Interviewer: The target is a DUF4440 domain-containing protein from unclassified Ensifer. Its sequence: MTLTAQNVLDTENARIKALVDKDIDQLEEILSPKLTYIHSNGHVDNKSQVIEKMRGGFRYAGLTRGKLHVEIYGNTAVMTGPMDVRFISANDPAETIQAMSAMVTQVWIQEENKPRMVAYQVAKTA
The starting antibody, with each chain numbered from its first residue: VH: EVQLVESGGGLVKPGGSLRLSCAASGYTDDGDLTHWVRQAPGKGLEWIGYIDPNDGRKHYNEKFKTRFTISVDKAKNSAYLQMNSLRAEDTAVYYCTRSSTFILGLEYWGQGTLVTVSS VL: DIQMTQSPSSLSASVGDRVTITCRASEDIENFLAWYQQKPGKVPKLLIYDASKLHTGVPSRFSGTGSGTDYTLTISSLQPEDVATYFCQQIRRYPLTFGQGTKLEIK

A model of the two together, with the target as the first chain:
């Protein structure tokens, strides 16, 4: 299968749904074993650390993307665009909703005939 | 389209119990929460609690936590509100509602079921 | 608990009027606010979420503004079918709480 902008966009939509639904099996399929995930504070996780945080008490209360730009470079794609996320931290009895707006850069690669996210970096915008 | 139908309301004596049902039909997402909200006659809205129908996670308004229990039967696509030790001030129309992770507001409402607590 | 206070408790206005209803939260709710319309004898209906976003199917004459603790629902040109009680609700944290309602009538 050839890597296309549409396949990458469809896979990002699946990633978002998996995050909101806590679908760990789907996240395992979407994330590359070589993932580098850079959080807004500069902390870096690998794939298993990202998955472990999703198993905890953290949950998304909403996640939307704006217009996403995708550039294809052979078997690699660079996706950029905004993200508005609403989340609830683990161990918060009041379940206070927290929010972040950001710009996100993601790198996708073709692995085993499907797009997998291999790098993620988020920068807060407000 | 999501549709919600409450049932189980009626007249009950103080100290009595009732179990309300909320049957859901139509499309639902895994992130949707089921809430119970009540409205006393001529009064405003009061949130009772929610349950996540997928994993049973729930949160109660502390005002009701000792007397009311929310539960789900995922196979029947239904939620329940068990009300015990009922008092006159519990007289209200009881609604089940749905919220989603995207909107967070109470997007879908049932038609409500009336509970009257009277001697 | 976050207290939500609406103003006014009731109002009368003429068809075509601009109507404003306010809602004040006891603490910053960061735009996690919804507005509901309850027509006489009907169930509540979501109008506005995230303080300013129109829910699907809501007429464009309805709008929401505000931030922090102070929020406003506006009807730009009142129509006869807008007779209802309007409620705000904070969704910032549990327990979810509603304003006491604003009853809107036509003169």
């Amino acid at each position: 299968m050839t890597l296309t902008a549409q396949n990458v966009l469809d896979t990002e939509n699946a990633r978002i749904k998996a995050l909101v639904d806590k679908d760990i099996d789907q996240l395992e399929e979407i994330l590359s074993p070589k993932l580098t995930y850079i959080h807004s504070n500069g902390h870096v996780d690998n794939k298993s650390q990202v998955i472990e945080k999703m198993r905890g008490g953290f949950r998304y209360a909403g996640l939307t993307r704006g217009k996403l730009h995708v550039e294809i470079y052979g078997n690699t794609a660079v996706m950029t665009g905004p993200m508005d996320v609403r989340f609830i931290s683990a161990n918060d009895p009041a379940e206070t909703i927290q929010a972040m707006s950001a710009m996100v850069t993601q790198v996708w690669i073709q692995e085993e005939n499907k797009p997998r996210m291999v790098a993620y970096q988020v920068a807060k915008t407000a | 389209e999501v549709q919600l139908v409450e049932s189980g309301g009626g007249l009950v004596k103080p100290g009595g119990s009732l179990r309300l049902s909320c049957a859901a039909s139509g499309y639902t997402d895994d992130g949707d929460l089921t809430h119970w909200v009540r409205q006393a006659p001529g009064k405003g809205l009061e949130w009772i609690g929610y349950i996540d129908p997928n994993d049973g996670r729930k949160h109660y308004n502390e005002k009701f936590k000792t007397r009311f229990t929310i539960s789900v039967d995922k196979a029947k696509n239904s939620a329940y509100l068990q009300m015990n030790s009922l008092r006159a001030e519990d007289t209200a129309v009881y609604y089940c509602t749905r919220s989603s992770t995207f909107i967070l507001g109470l997007e879908y409402w049932g038609q409500g079921t009336l509970v009257t607590v009277s001697s | 608990d976050i207290q939500m206070t609406q103003s006014p408790s009731s109002l009368s206005a003429s068809v075509g009027d601009r109507v404003t209803i306010t809602c004040r939260a006891s603490e910053d709710i960061e735009n996690f606010l919804a507005w509901y319309q309850q027509k006489p004898g009907k169930v509540p209906k979501l109008l506005i979420y995230d303080a300013s976003k129109l829910h699907t199917g809501v007429p464009s004459r309805f709008s929401g503004t505000g931030s922090g603790t102070d929020y406003t629902l506006t009807i730009s040109s009142l129509q006869p079918e807008d007779v209802a009680t309007y409620f705000c609700q904070q969704i910032r944290r549990y327990p979810l709480t509603f304003g006491q309602g604003t009853k809107l009538e036509i003169k």
Structures and outcomes alike are computed, not measured: each effect comes from comparing how a structure prediction model rates the interfaces. The first trial is D to F at position 29 of VH. Good or bad for predicted binding?

Designer: Neither good nor bad, by prediction, so the parent stays as it is. Position 29 is in the first VH loop, CDR-H1, and neither D nor F makes a steady contact with the target there. Two VH contacts do drop out elsewhere: T101 against the target's A61, and L104 against its I97. An aromatic ring that finds nothing to lie against probably adds little.

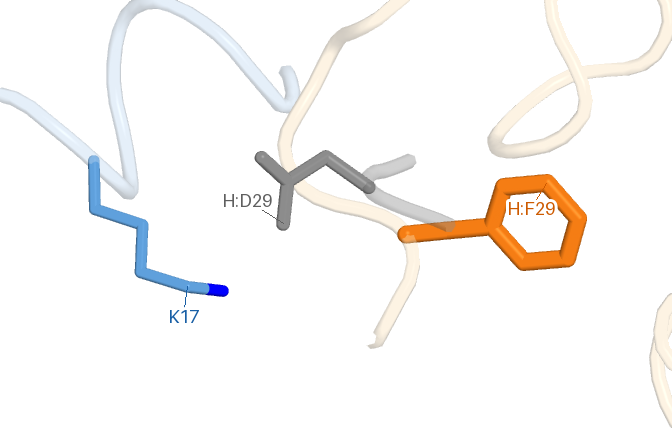
VH D29F, with the old side chain in gray, the new one in orange and the target's K17 in blue. In every panel, a dashed line is a polar contact in that particular model; a bond that most other predictions lack is treated as absent in the text.

Interviewer: Next is F to K at position 102 of VH. Where does this variant stand relative to the parent in predicted binding?

Designer: Ahead of the parent, so K102 is carried forward. The residue is in CDR-H3, where F102 rests against the target's T64. K102 has no steady contact of its own. The visible gain is elsewhere: VH D29 now forms a salt bridge with the target's K17. Swapping a greasy ring for a charged chain may cost little beside a small polar residue like T64, but the contacts don't show how the swap brings about the distant gain.

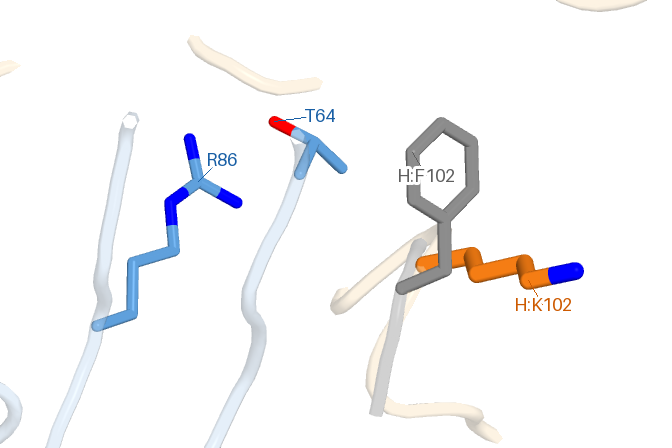
VH F102K, shown with target residues T64 and R86.

Interviewer: The next trial combines three swaps: D to Y at position 32 of VH, R to Y at position 92 of VL, and Y to R at position 94 of VL. Do they leave predicted binding unchanged?

Designer: No, predicted binding goes up, and all three swaps join the parent. VH Y32, in CDR-H1, has no steady target contact, and neither did D32. The other two are in CDR-L3. Y92 still packs against the target's T96 and keeps the backbone pairing with I97, but loses the hydrogen bond that R92's side chain made to I97's backbone. R94 keeps its predecessor's contacts with A94 and E95 and adds a salt bridge to E95.

Around them, VH D52 gains a salt bridge with the target's R59, while VH D29 loses its bridge to K17. Opposite charges meeting at E95 are a plausible part of the gain, but the trial can't divide the credit among three swaps.

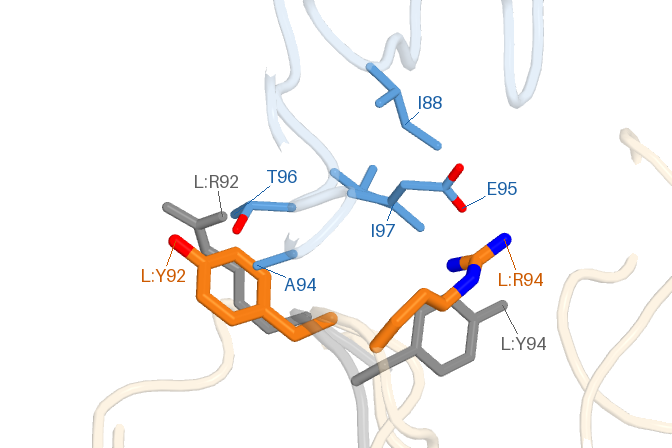
VL R92Y and Y94R, shown with target residues I88, A94, E95, T96 and I97.

Interviewer: Now R to Q at position 57 of VH. Is this variant predicted to bind the target more strongly?

Designer: No, it appears to bind more weakly, and R57 stays. This CDR-H2 residue packs against the target's R59 despite their like charges. Q57 removes that clash of charge and hydrogen-bonds to K22 and R59, and VH D52 now packs on R59 too. On paper that looks like an improvement, so the contacts don't explain the predicted loss.

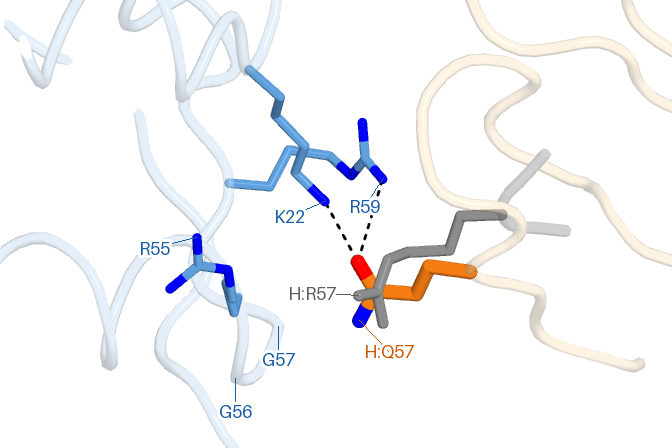
VH R57Q, shown with target residues K22, R55, G56, G57 and R59.

Interviewer: Then D to E at position 52 of VH. Good or bad for predicted binding?

Designer: Bad, by prediction, and D52 is kept. It is also in CDR-H2, where its negative charge pairs with the target's R59. E52 keeps that salt bridge and even packs on R59. The charge is the same and only the side chain is longer, so the extra length may be what fits less well, though the contacts don't show why.

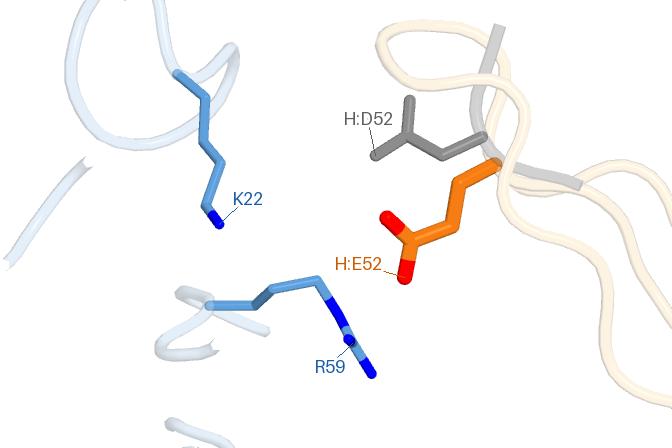
VH D52E, shown with target residues K22 and R59.

Interviewer: Another three together: D to G at position 52 of VH, Y to Q at position 92 of VL, and R to I at position 93 of VL. Where does this variant stand relative to the parent in predicted binding?

Designer: Far behind the parent, so none of the three is kept. In the parent, VH D52 bridges to the target's R59, VL Y92 packs on T96 and pairs with I97 through the backbone, and VL R93 packs on A94 and T96 and hydrogen-bonds to T96. The model can't place the variant reliably, so its new contacts can't be read. G52 has no charge to offer R59, which probably hurts, but the blame can't be split among the swaps.

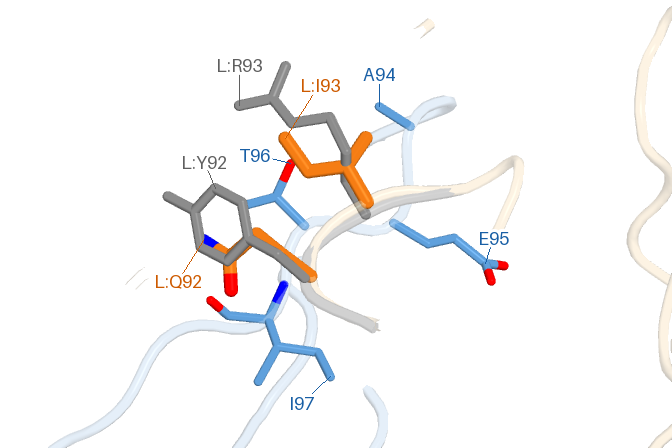
VL Y92Q and R93I, laid onto the earlier design's pose, with target residues A94, E95, T96 and I97.

Interviewer: Next, Y to R at position 92 of VL, on its own. Does it leave predicted binding unchanged?

Designer: No, predicted binding goes down, and Y92 remains. R92 still packs on the target's T96, still pairs with I97 through the backbone, and regains a side-chain hydrogen bond to I97's backbone. So the variant has one more contact and a poorer prediction. An aromatic side chain may simply suit this spot better than a charged one, but the contacts alone don't say so.

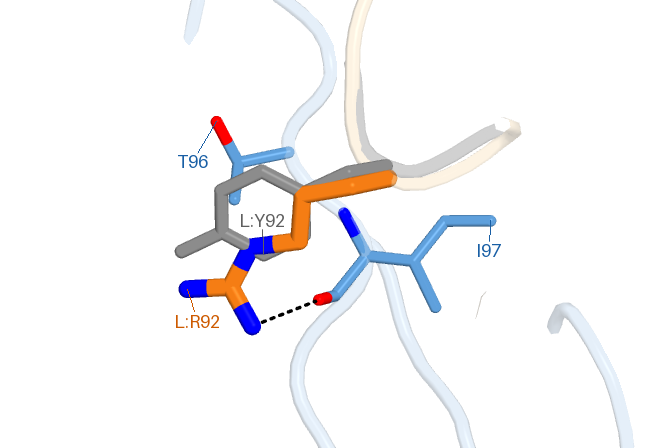
VL Y92R, shown with target residues T96 and I97.

Interviewer: Three more at once: Y to P at position 50 and N to S at position 54, both in VH, with D to Y at position 50 of VL. Is this variant predicted to bind the target more strongly?

Designer: No, it appears to bind far more weakly, and the parent is unchanged. In the parent, VH Y50 hydrogen-bonds to the target's E95, VH N54 only grazes D21, and VL D50, in CDR-L2, forms a salt bridge with R86. The variant has no dependable pose to compare. P has no side-chain group to replace the hydrogen bond and Y can't replace the charge, so both losses may matter, but the trial doesn't separate them.

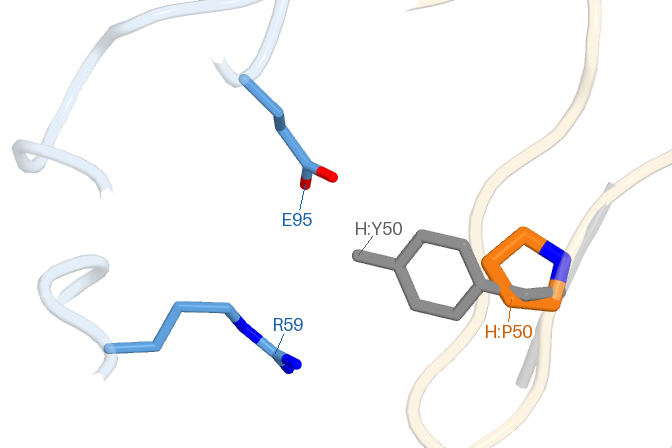
VH Y50P, laid onto the earlier design's pose, with target residues R59 and E95.

Interviewer: Now a trio within VL: D to Y at position 50, Y to F at position 92, and R to D at position 93. Good or bad for predicted binding?

Designer: Bad, by a wide margin in the prediction, so nothing is carried over. Again the modelled pose is too uncertain to read. The parent has D50 bridging to the target's R86, Y92 against T96, and R93 touching A94 and T96. Losing the negative charge opposite R86 is a likely problem, since Y50 can't form that bridge, but the other two swaps may share the blame.

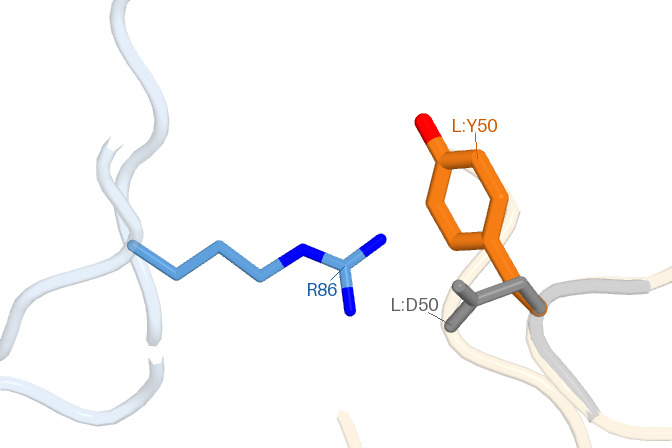
VL D50Y, laid onto the earlier design's pose, with target residue R86.

Interviewer: H to W at position 59 of VH comes next. Where does it stand relative to the parent in predicted binding?

Designer: Level with the parent, so H59 stays. In CDR-H2, H59 packs on the target's E95 and hydrogen-bonds to it. W59 still packs on E95, but its hydrogen bond goes to the backbone of P93 instead, and VH D52 loses its salt bridge with R59. The new bond and the lost ones may roughly cancel out.

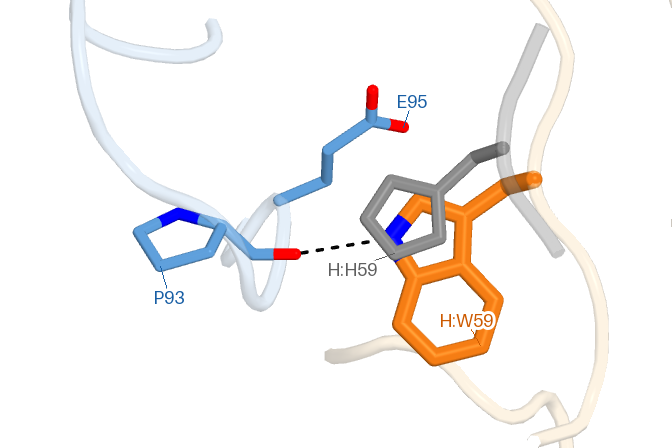
VH H59W, shown with target residues P93 and E95.

Interviewer: Back to position 57 of VH, this time R to Y. Does it leave predicted binding unchanged?

Designer: No, predicted binding goes up, and Y57 enters the parent. R57 sat against the target's R59, positive beside positive. Y57 packs on both R59 and E95 and hydrogen-bonds to E95. Nearby, the backbone of VH G31 gains a hydrogen bond to D21. Q57 also removed the like charge and fared worse, so relief from repulsion can't be the whole story. The aromatic ring's added reach to E95 is a likelier reason.

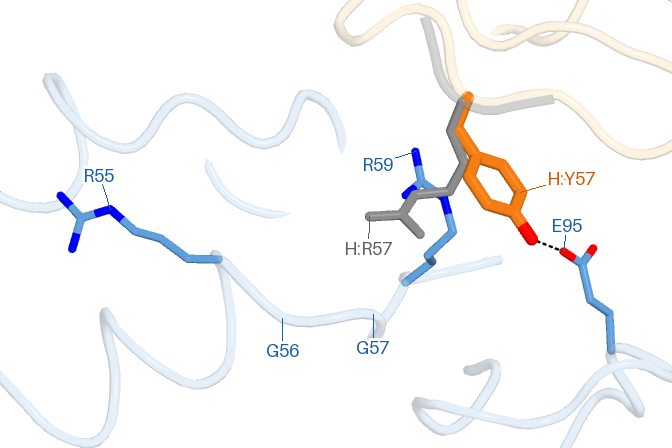
VH R57Y, shown with target residues R55, G56, G57, R59 and E95.

Interviewer: Then I to N at position 91 of VL. Is it predicted to bind the target more strongly?

Designer: No, it appears comparable, and I91 is retained. This CDR-L3 residue only brushes the target's I97, and N91 does the same. With so little contact to gain or lose, going from greasy to polar probably matters little here.

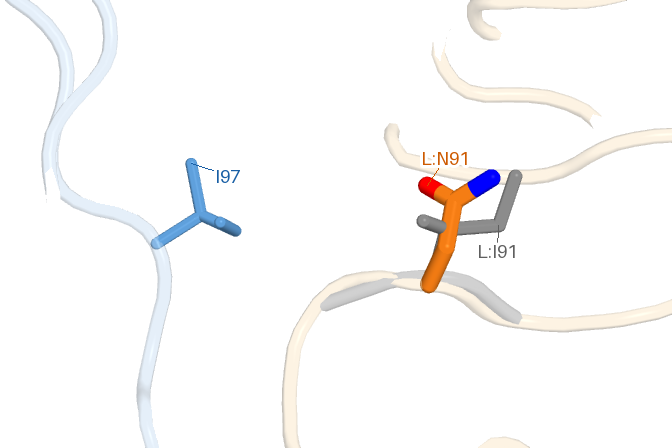
VL I91N, shown with target residue I97.

Interviewer: D to K at position 30 of VH. Good or bad for predicted binding?

Designer: Bad, by prediction, and D30 stays. In CDR-H1, D30 packs on the target's K17 and forms a salt bridge with it, while sitting uncomfortably near the like-charged D21. K30 might seem a better match for D21, yet it hardly meets it. The bridge to K17 is gone, and so is the G31 backbone bond to D21. The likely reason is that a positive charge can't pair with K17.

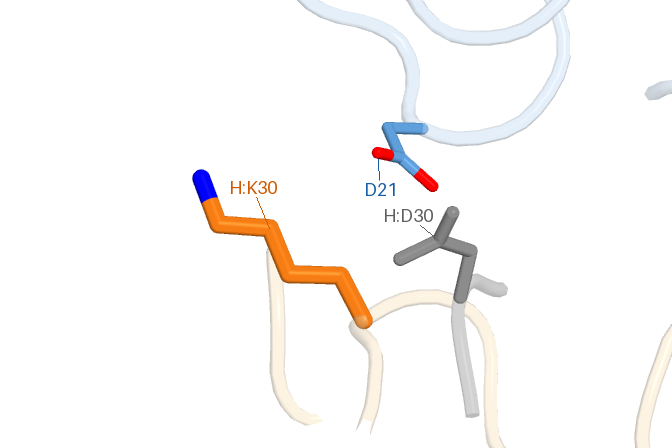
VH D30K, with the old binder laid onto the new pose and target residue D21.

Interviewer: Three swaps in VL: F to L at position 32, I to L at position 91, and R to Y at position 94. Where does this variant stand relative to the parent in predicted binding?

Designer: Far behind the parent, so all three are dropped. In the parent, F32 packs on the target's R86 and I97, I91 grazes I97, and R94 bridges to E95 while its backbone pairs with A94. The variant's pose isn't reliable enough to show what replaces these. Y94 can't form the salt bridge with E95, which may contribute, but this trial doesn't isolate it.

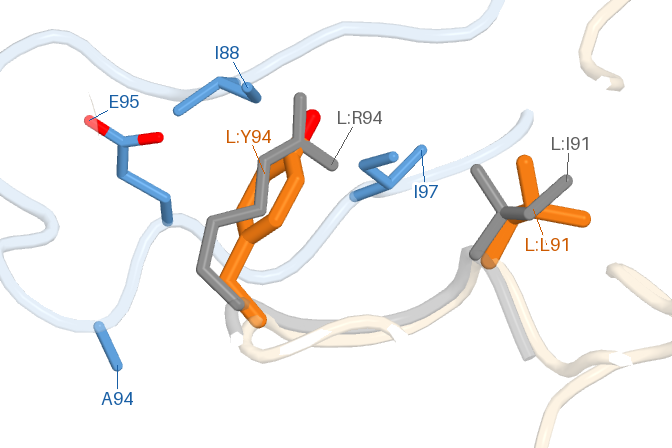
VL I91L and R94Y, shown with target residues I88, A94, E95 and I97.

Interviewer: What about F to L at position 32 of VL by itself? Does it leave predicted binding unchanged?

Designer: No, predicted binding goes up, and L32 is carried forward. This CDR-L1 residue gives up its contact with the target's R86 and keeps the one with I97. A compact greasy side chain may suit greasy I97 better than a large ring. It also means that L32 alone doesn't account for the previous trial's drop; the other two swaps, or the combination, must be involved.

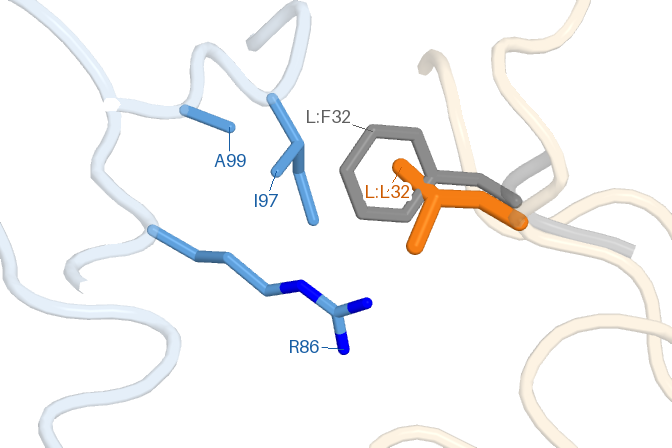
VL F32L, shown with target residues R86, I97 and A99.

Interviewer: N to T at position 54 of VH. Is this variant predicted to bind the target more strongly?

Designer: No, it appears to bind far more weakly, so N54 is kept. In CDR-H2, N54 packs on the target's D21, and T54 scarcely reaches it. Losing a polar partner beside a charged residue probably hurts, though so large a predicted drop is more than this one contact explains.

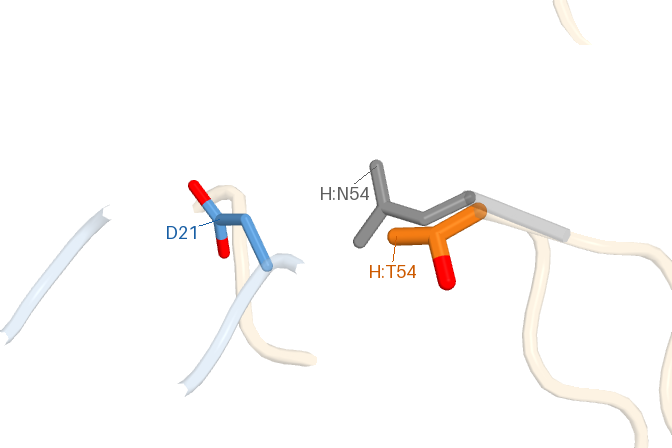
VH N54T, shown with target residue D21.

Interviewer: And G to L at position 31 of VH. Good or bad for predicted binding?

Designer: Bad, and by a large margin in the prediction, so G31 stays. G31's backbone hydrogen-bonds to the target's D21. L31 loses that bond and packs on V20 instead, while neighboring D30 loses its contacts with K17, salt bridge included. A bulky side chain probably disturbs this stretch of CDR-H1, and one greasy contact doesn't make up for it.

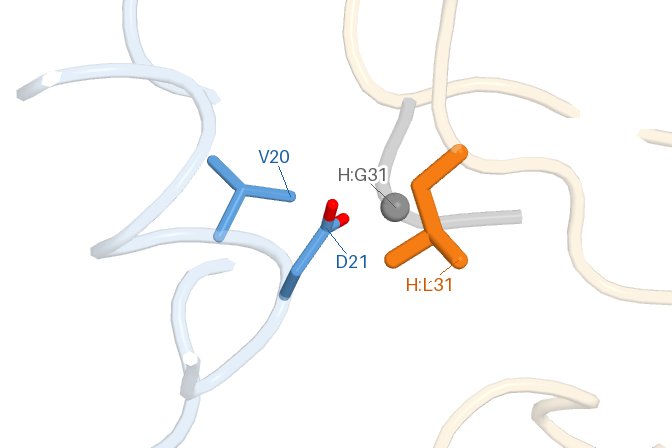
VH G31L, shown with target residues V20 and D21.

Interviewer: So which design is the overall best, and how does it compare with the start?

Designer: It is the variant that took up L32 in VL. It also carries Y32, Y57 and K102 in VH, and Y92 and R94 in VL. It is predicted to bind far better than the starting antibody, with moderate confidence in the modelled interface. The full sequence: VH: EVQLVESGGGLVKPGGSLRLSCAASGYTDDGYLTHWVRQAPGKGLEWIGYIDPNDGYKHYNEKFKTRFTISVDKAKNSAYLQMNSLRAEDTAVYYCTRSSTKILGLEYWGQGTLVTVSS VL: DIQMTQSPSSLSASVGDRVTITCRASEDIENLLAWYQQKPGKVPKLLIYDASKLHTGVPSRFSGTGSGTDYTLTISSLQPEDVATYFCQQIYRRPLTFGQGTKLEIK

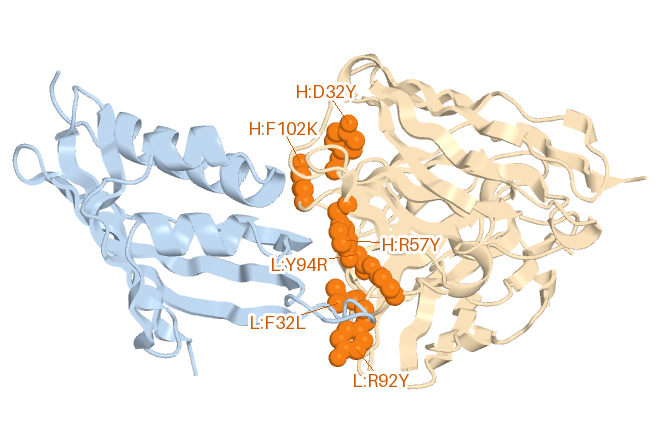
The whole final complex, with the target in pale blue, the binder in pale orange, and the side chains that differ from the start as orange spheres.

Interviewer: What, then, does this target want from a binder?

Designer: Mostly matched charge, with a few well-placed rings and small greasy contacts. The predictions favor negative side chains opposite the target's positive ones: VH D30 for K17, VH D52 for R59, and VL D50 for R86. At VH 52, D is favored over the longer E. At VL 50, the evidence comes only from grouped swaps.

The target's E95 wants hydrogen-bonding or positive partners. VH Y57 is the clearest case, favored over both R and Q. VH Y50 and VL R94 fit the same picture, but they were only changed alongside other residues.

Near D21, the predictions favor keeping VH N54 and leaving VH G31 without a side chain. Around T96 and I97, they favor Y at VL 92 over R, and L at VL 32 over F.

What to avoid is a positive charge at VH 30, bulk at VH 31, and T at VH 54. VH 29, VH 59 and VL 91 look more tolerant, since the single swaps tried there leave the prediction about level. And a longer contact list is no guarantee: Q57 and E52 in VH and R92 in VL all keep or add contacts, yet all are predicted to bind less well.